How does a binder grip a site where hydrophobic side chains, charged groups and exposed backbone lie side by side? Burying a leucine can pay off, but burying a charge or a peptide group costs energy unless something replaces its water. That is the problem posed by our target, a DUF2249 domain-containing protein from Pseudomonadota. The structures here are models, so every effect on binding is a prediction, not a measurement.

Target sequence: MNNSHPHILLDVRGLEAPEPLERVLDALAVLPLGQRLCMLIDREPHPLYGILDNNHFQYQVATLPDHRYQILIWHKD

Starting nanobody: QVKLEESGGGLVQAGGSLRLSCAASERTFGRSFMAWFRQAPGAEREFVAVIIMSDGRPYYADSVKGRFTISRDNAKVTVYLQMNNLKREDTAVYFCAVRRGDIVYVRPGSFDYWGQGTQVTVSS

We number each chain sequentially, without an antibody scheme. The nanobody's CDR3 loop pairs backbone to backbone with the target stretch from His7 to Asp11, while CDR1, CDR2 and the framework gather around it. Each design carries one mutation in the parent, our best nanobody so far.

## Asp55 to Phe

We begin in CDR2, where Asp55 forms a salt bridge with target Arg13. With Phe here, the design scores far below the parent. The ring lies against target Arg13, Leu40 and Arg68, and neighboring residues gain hydrogen bonds, but apparently these cannot replace the charge pair.

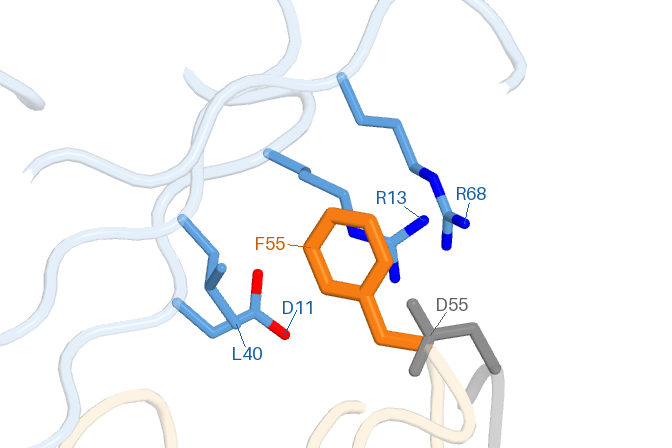
Asp55 to Phe near target Arg13, Leu40 and Arg68, with the old side chain gray, the new one orange and target residues blue. The close-ups each come from a single predicted structure, whose polar contacts are dashed; the text follows the consensus of the predictions, so the two can differ.

## Val106 to Leu

In CDR3, Val106 touches target His5 and His7 and hydrogen-bonds to the His7 backbone. Leu outperforms it in silico, and this design becomes the parent. Both the backbone bond and the His7 packing remain. The contacts show no obvious gain, though the longer side chain may fill the space better.

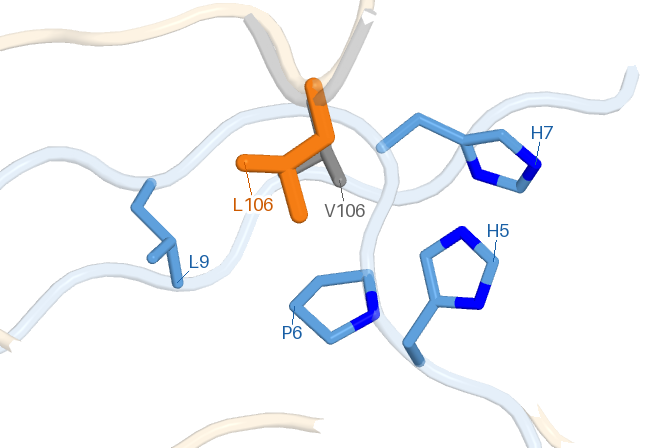
Val106 to Leu beside target His5, Pro6, His7 and Leu9.

## Val104 to Lys

Val104, also in CDR3, pairs with the backbone of target Leu9 and rests against its side chain. Putting Lys here drops the design far below the parent. No reliable binding mode emerges, plausibly because a long, charged chain suits this hydrophobic spot poorly.

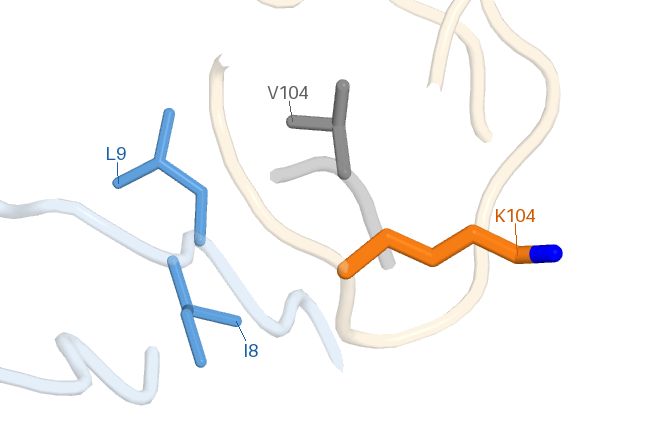
Val104 to Lys, overlaid on the parent's pose, with target Ile8 and Leu9.

## Phe33 to Asn

Target Leu9 also meets Phe33 from CDR1, which we now change to Asn. The design badly underperforms in silico, and its placement is uncertain. A small polar amide probably cannot cover the leucine as the ring does.

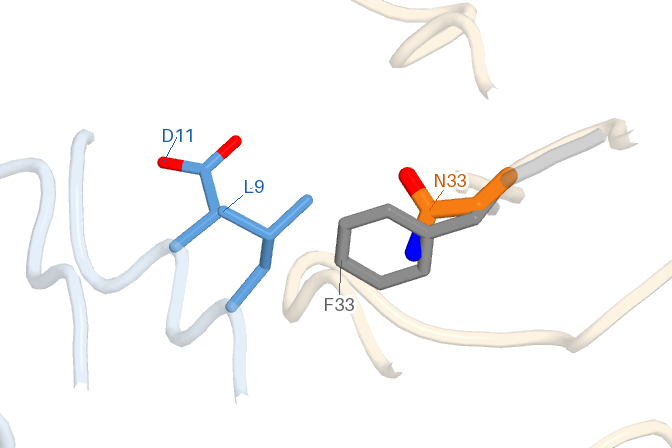
Phe33 to Asn, overlaid on the parent's pose, with target Leu9 and Asp11.

## Tyr105 to Arg

Back in CDR3, Tyr105 leans on target Ile8. The Arg design scores well below the parent and finds no convincing pose. A flexible cation is likely a poor substitute for a ring against isoleucine.

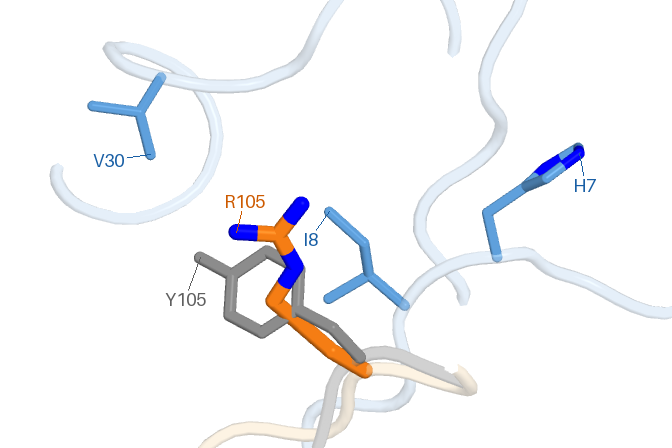
Tyr105 to Arg, overlaid on the parent's pose, with target His7, Ile8 and Val30.

## Val104 to Leu

Here Val104, the partner of target Leu9, becomes Leu, just one carbon larger. In silico, the design underperforms by a wide margin, with no dependable pose. So hydrophobicity is not enough. Valine's compact shape, branched at the beta carbon and well suited to strands, may matter.

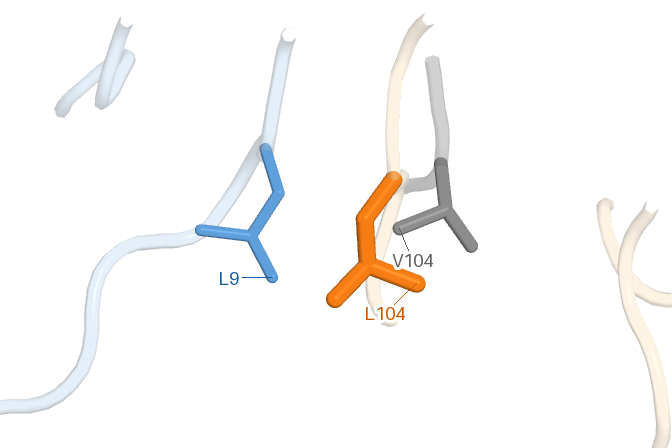
Val104 to Leu, overlaid on the parent's pose, with target Leu9.

## Asp102 to Trp

Asp102 in CDR3 bonds to the backbone of target Asp11 and forms a salt bridge with target Arg23. With Trp, the design scores far below the parent and cannot be placed with confidence. The large, rigid indole may not fit here.

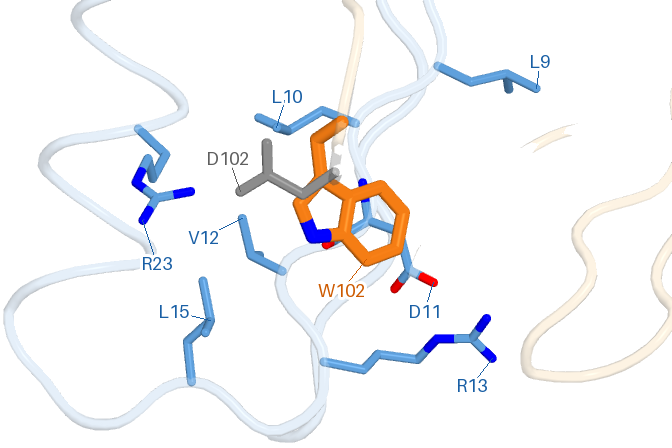
Asp102 to Trp, overlaid on the parent's pose, with target Asp11, Leu15 and Arg23.

## Leu106 to Ala

Leu106 meets target His7 through both backbone and side chain. Trimming it to Ala leaves the design well below the parent. The backbone bond survives, but the packing disappears and the nanobody shifts, suggesting that the side chain helps seat the loop.

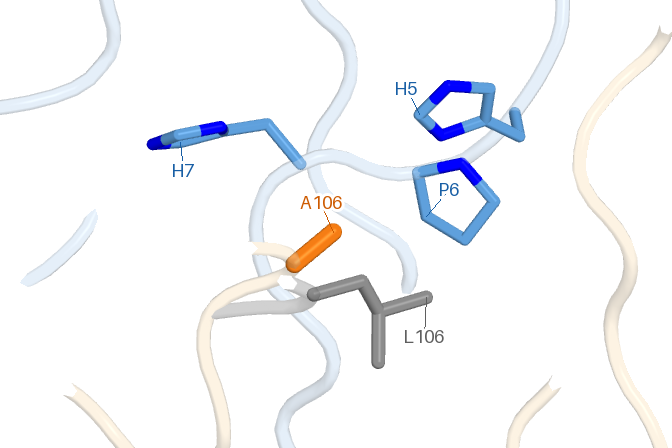
Leu106 to Ala beside target His5, Pro6 and His7.

## Leu106 to Gly

Now Leu106 becomes Gly, removing the side chain that rests on target His7. This design underperforms heavily in silico, and its docking is unresolved. Lost packing and a floppier backbone could both contribute.

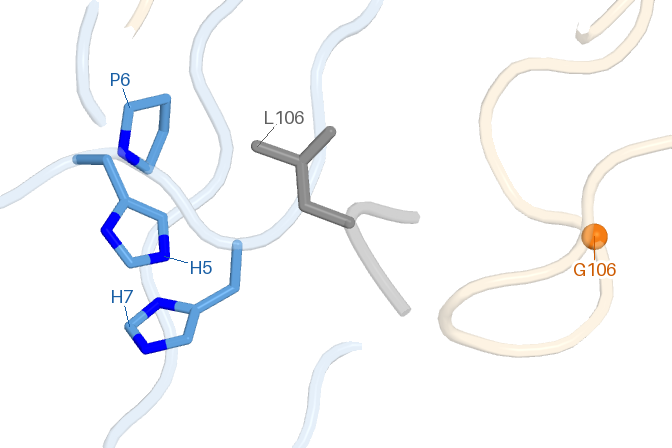
Leu106 to Gly, overlaid on the parent's pose, with target His5, Pro6 and His7.

## Ile52 to Pro

Ile52 in CDR2 only grazes target Asp11, Arg13 and Leu40. Pro scores far below it. Yet the proline sits against Leu40, and nanobody residues 54 and 55 gain hydrogen bonds to the target. The contacts do not explain the loss, though proline might strain the loop.

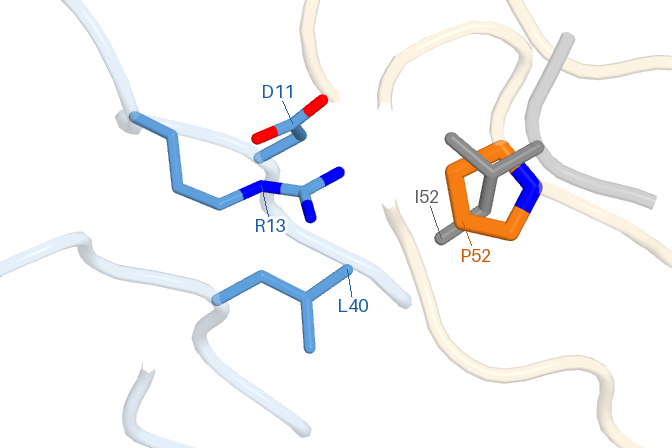
Ile52 to Pro near target Asp11, Arg13 and Leu40.

## Val104 to Met

We return to Val104, against target Leu9, with unbranched, flexible Met. The result is far below the parent, without a trustworthy pose. Flexibility apparently does not make up for the extra length or the lost branching.

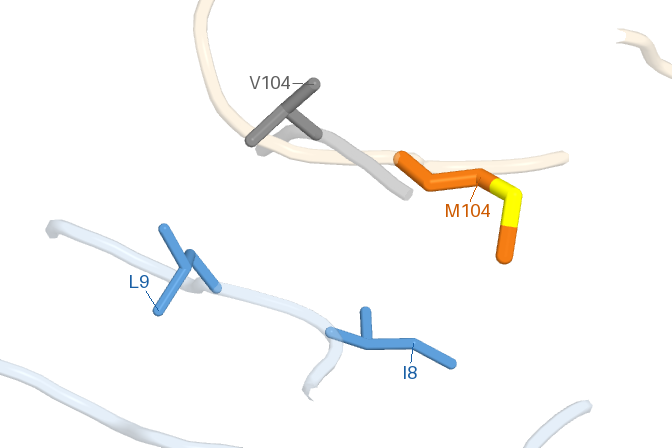
Val104 to Met with target Ile8 and Leu9.

## Arg31 to Leu

From CDR1, Arg31 hydrogen-bonds to the backbone of target Asp11 and Arg13. Changing it to Leu makes the design underperform sharply in silico. Leucine keeps no lasting contact with the target, presumably because it lacks arginine's reach and hydrogen-bond donors.

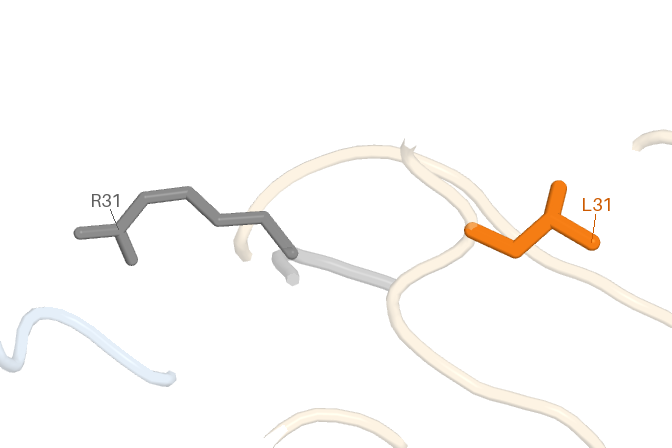
Arg31 to Leu, with the parent overlaid on the new pose and no target residue close enough to draw.

## Tyr105 to Gln

This time Tyr105, which lies on target Ile8, becomes Gln. The design scores below the parent. Gln still reaches Ile8, and new contacts appear around CDR2, but nanobody Leu106 loses its packing on target His7. The ring may support this stretch better than either Gln or Arg.

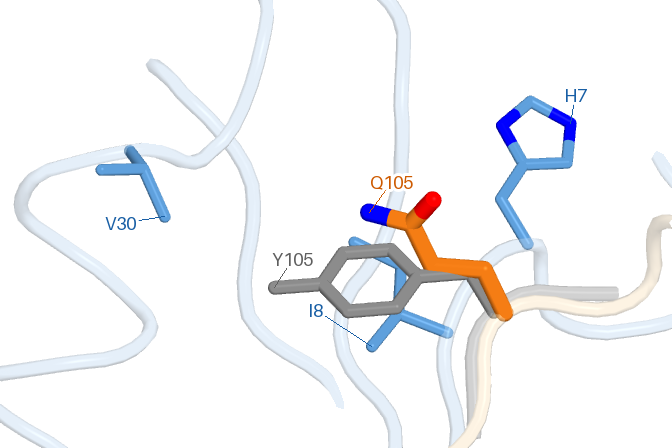
Tyr105 to Gln near target His7, Ile8 and Val30.

## Leu106 to Tyr

Next we enlarge Leu106, the partner of target His7, to Tyr. The design lands far below the parent, and the model settles on no clear arrangement. Together with Ala and Gly, this suggests a space sized for a medium aliphatic side chain.

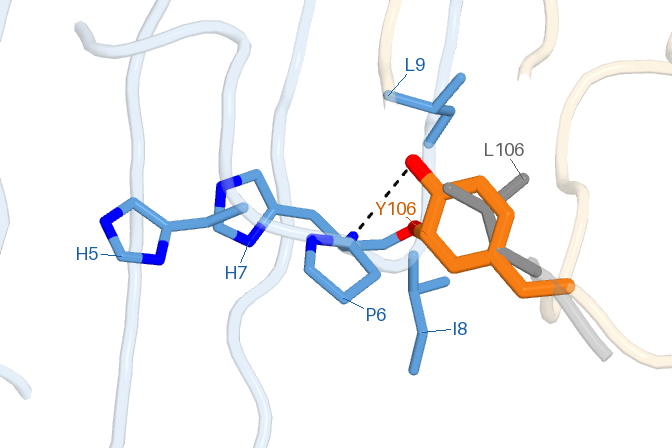
Leu106 to Tyr with target residues His5 through Leu9.

## Asp102 to Leu

Asp102, with its backbone bond to target Asp11 and salt bridge to target Arg23, now becomes Leu. This design scores above the parent and takes its place. The backbone bond holds, Leu nestles against target Leu15 and Arg23, and nanobody Arg57 picks up target Leu40. Hydrophobic packing seems to outweigh the lost salt bridge, provided the side chain is less bulky than Trp.

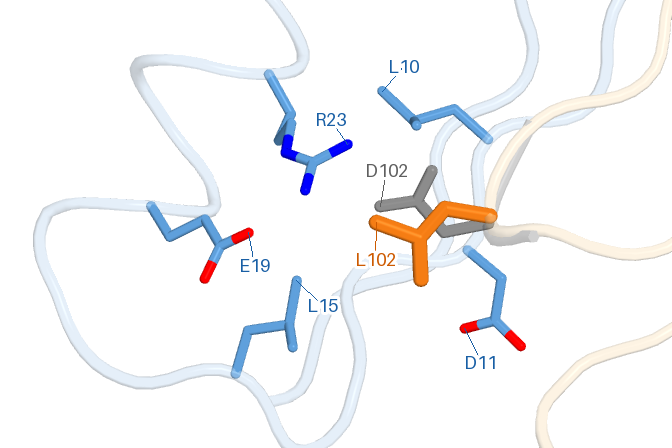
Asp102 to Leu near target Asp11, Leu15 and Arg23.

## Arg107 to Tyr

Arg107 in CDR3 has no persistent contact with the target. With Tyr, the design scores about level with the parent, which we keep. Tyr makes no lasting contact either, which probably explains the indifference.

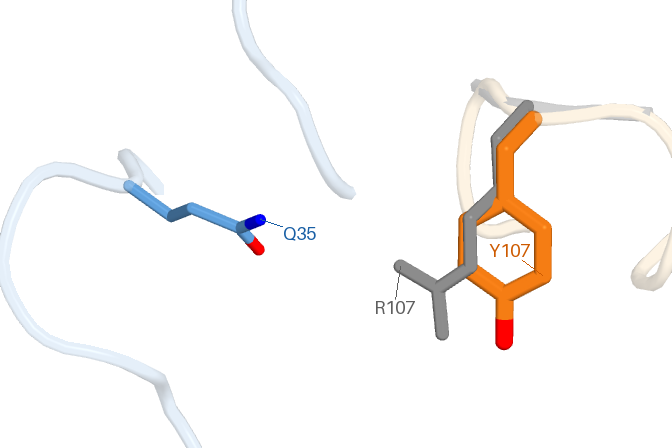
Arg107 to Tyr with target Gln35.

## Val104 to Trp

In the current parent, Val104 still pairs with target Leu9, and we replace it with Trp. The design greatly underperforms in silico and yields no credible pose. Like Lys, Leu and Met, Trp is larger than valine and lacks its beta branch, so either feature could be responsible.

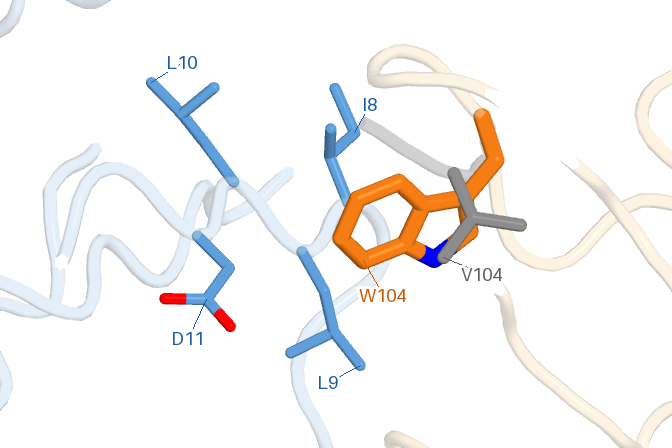
Val104 to Trp, overlaid on the parent's pose, with target residues Ile8 through Asp11.

## Asp55 to Glu

Changing Asp55 to Glu lengthens the acid that pairs with target Arg13. The design scores below the parent, although Glu forms salt bridges with target Arg13 and Arg68, and nanobody Ser54 gains a hydrogen bond. The contacts leave this unexplained; perhaps the shorter acid is easier to hold in place.

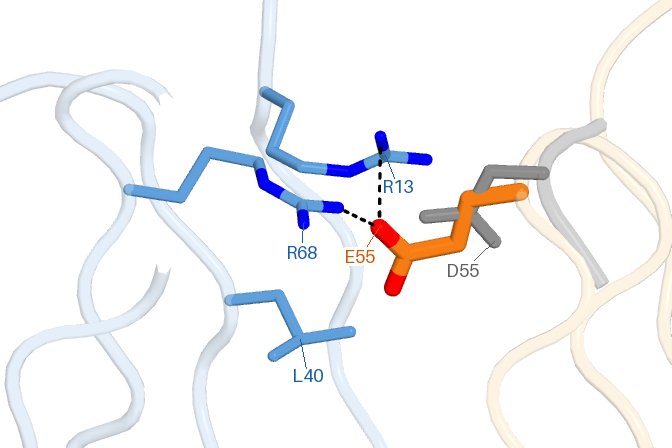
Asp55 to Glu near target Arg13, Leu40 and Arg68.

## What this target asks of a binder

The best design carries Val106 to Leu and Asp102 to Leu. It scores far above the starting nanobody, and its interface is predicted with confidence.

Final nanobody: QVKLEESGGGLVQAGGSLRLSCAASERTFGRSFMAWFRQAPGAEREFVAVIIMSDGRPYYADSVKGRFTISRDNAKVTVYLQMNNLKREDTAVYFCAVRRGLIVYLRPGSFDYWGQGTQVTVSS

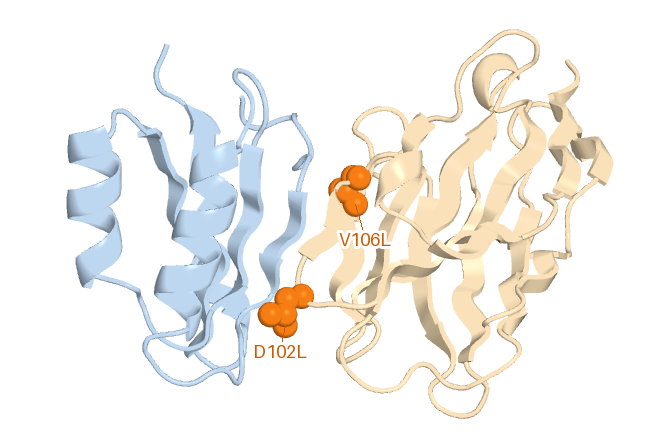
The final complex, with the target pale blue, the nanobody pale orange and the mutated side chains as orange spheres.

The predictions favor a CDR3 that pairs with the backbone of target His7, Leu9 and Asp11 and presents closely fitted hydrophobic side chains. That means Leu102 against target Leu15 and Arg23, compact Val104 on target Leu9, aromatic Tyr105 on target Ile8, and Leu106 against target His7 and Leu9.

Around that core, they favor Phe33 over target Leu9, Arg31 donating hydrogen bonds to the target backbone, and the short acid Asp55 facing target Arg13. Nanobody Ile103, Arg57 and Tyr59 also contact the target, but their importance is untested.

The models argue against enlarging nanobody position 104, putting large rings at 102 or 106, shrinking 106 to Ala or Gly, replacing the rings at 33 and 105 with polar chains, making 31 or 55 hydrophobic, and placing proline at 52. At this site, predicted binding appears to depend more on fit than on added contacts.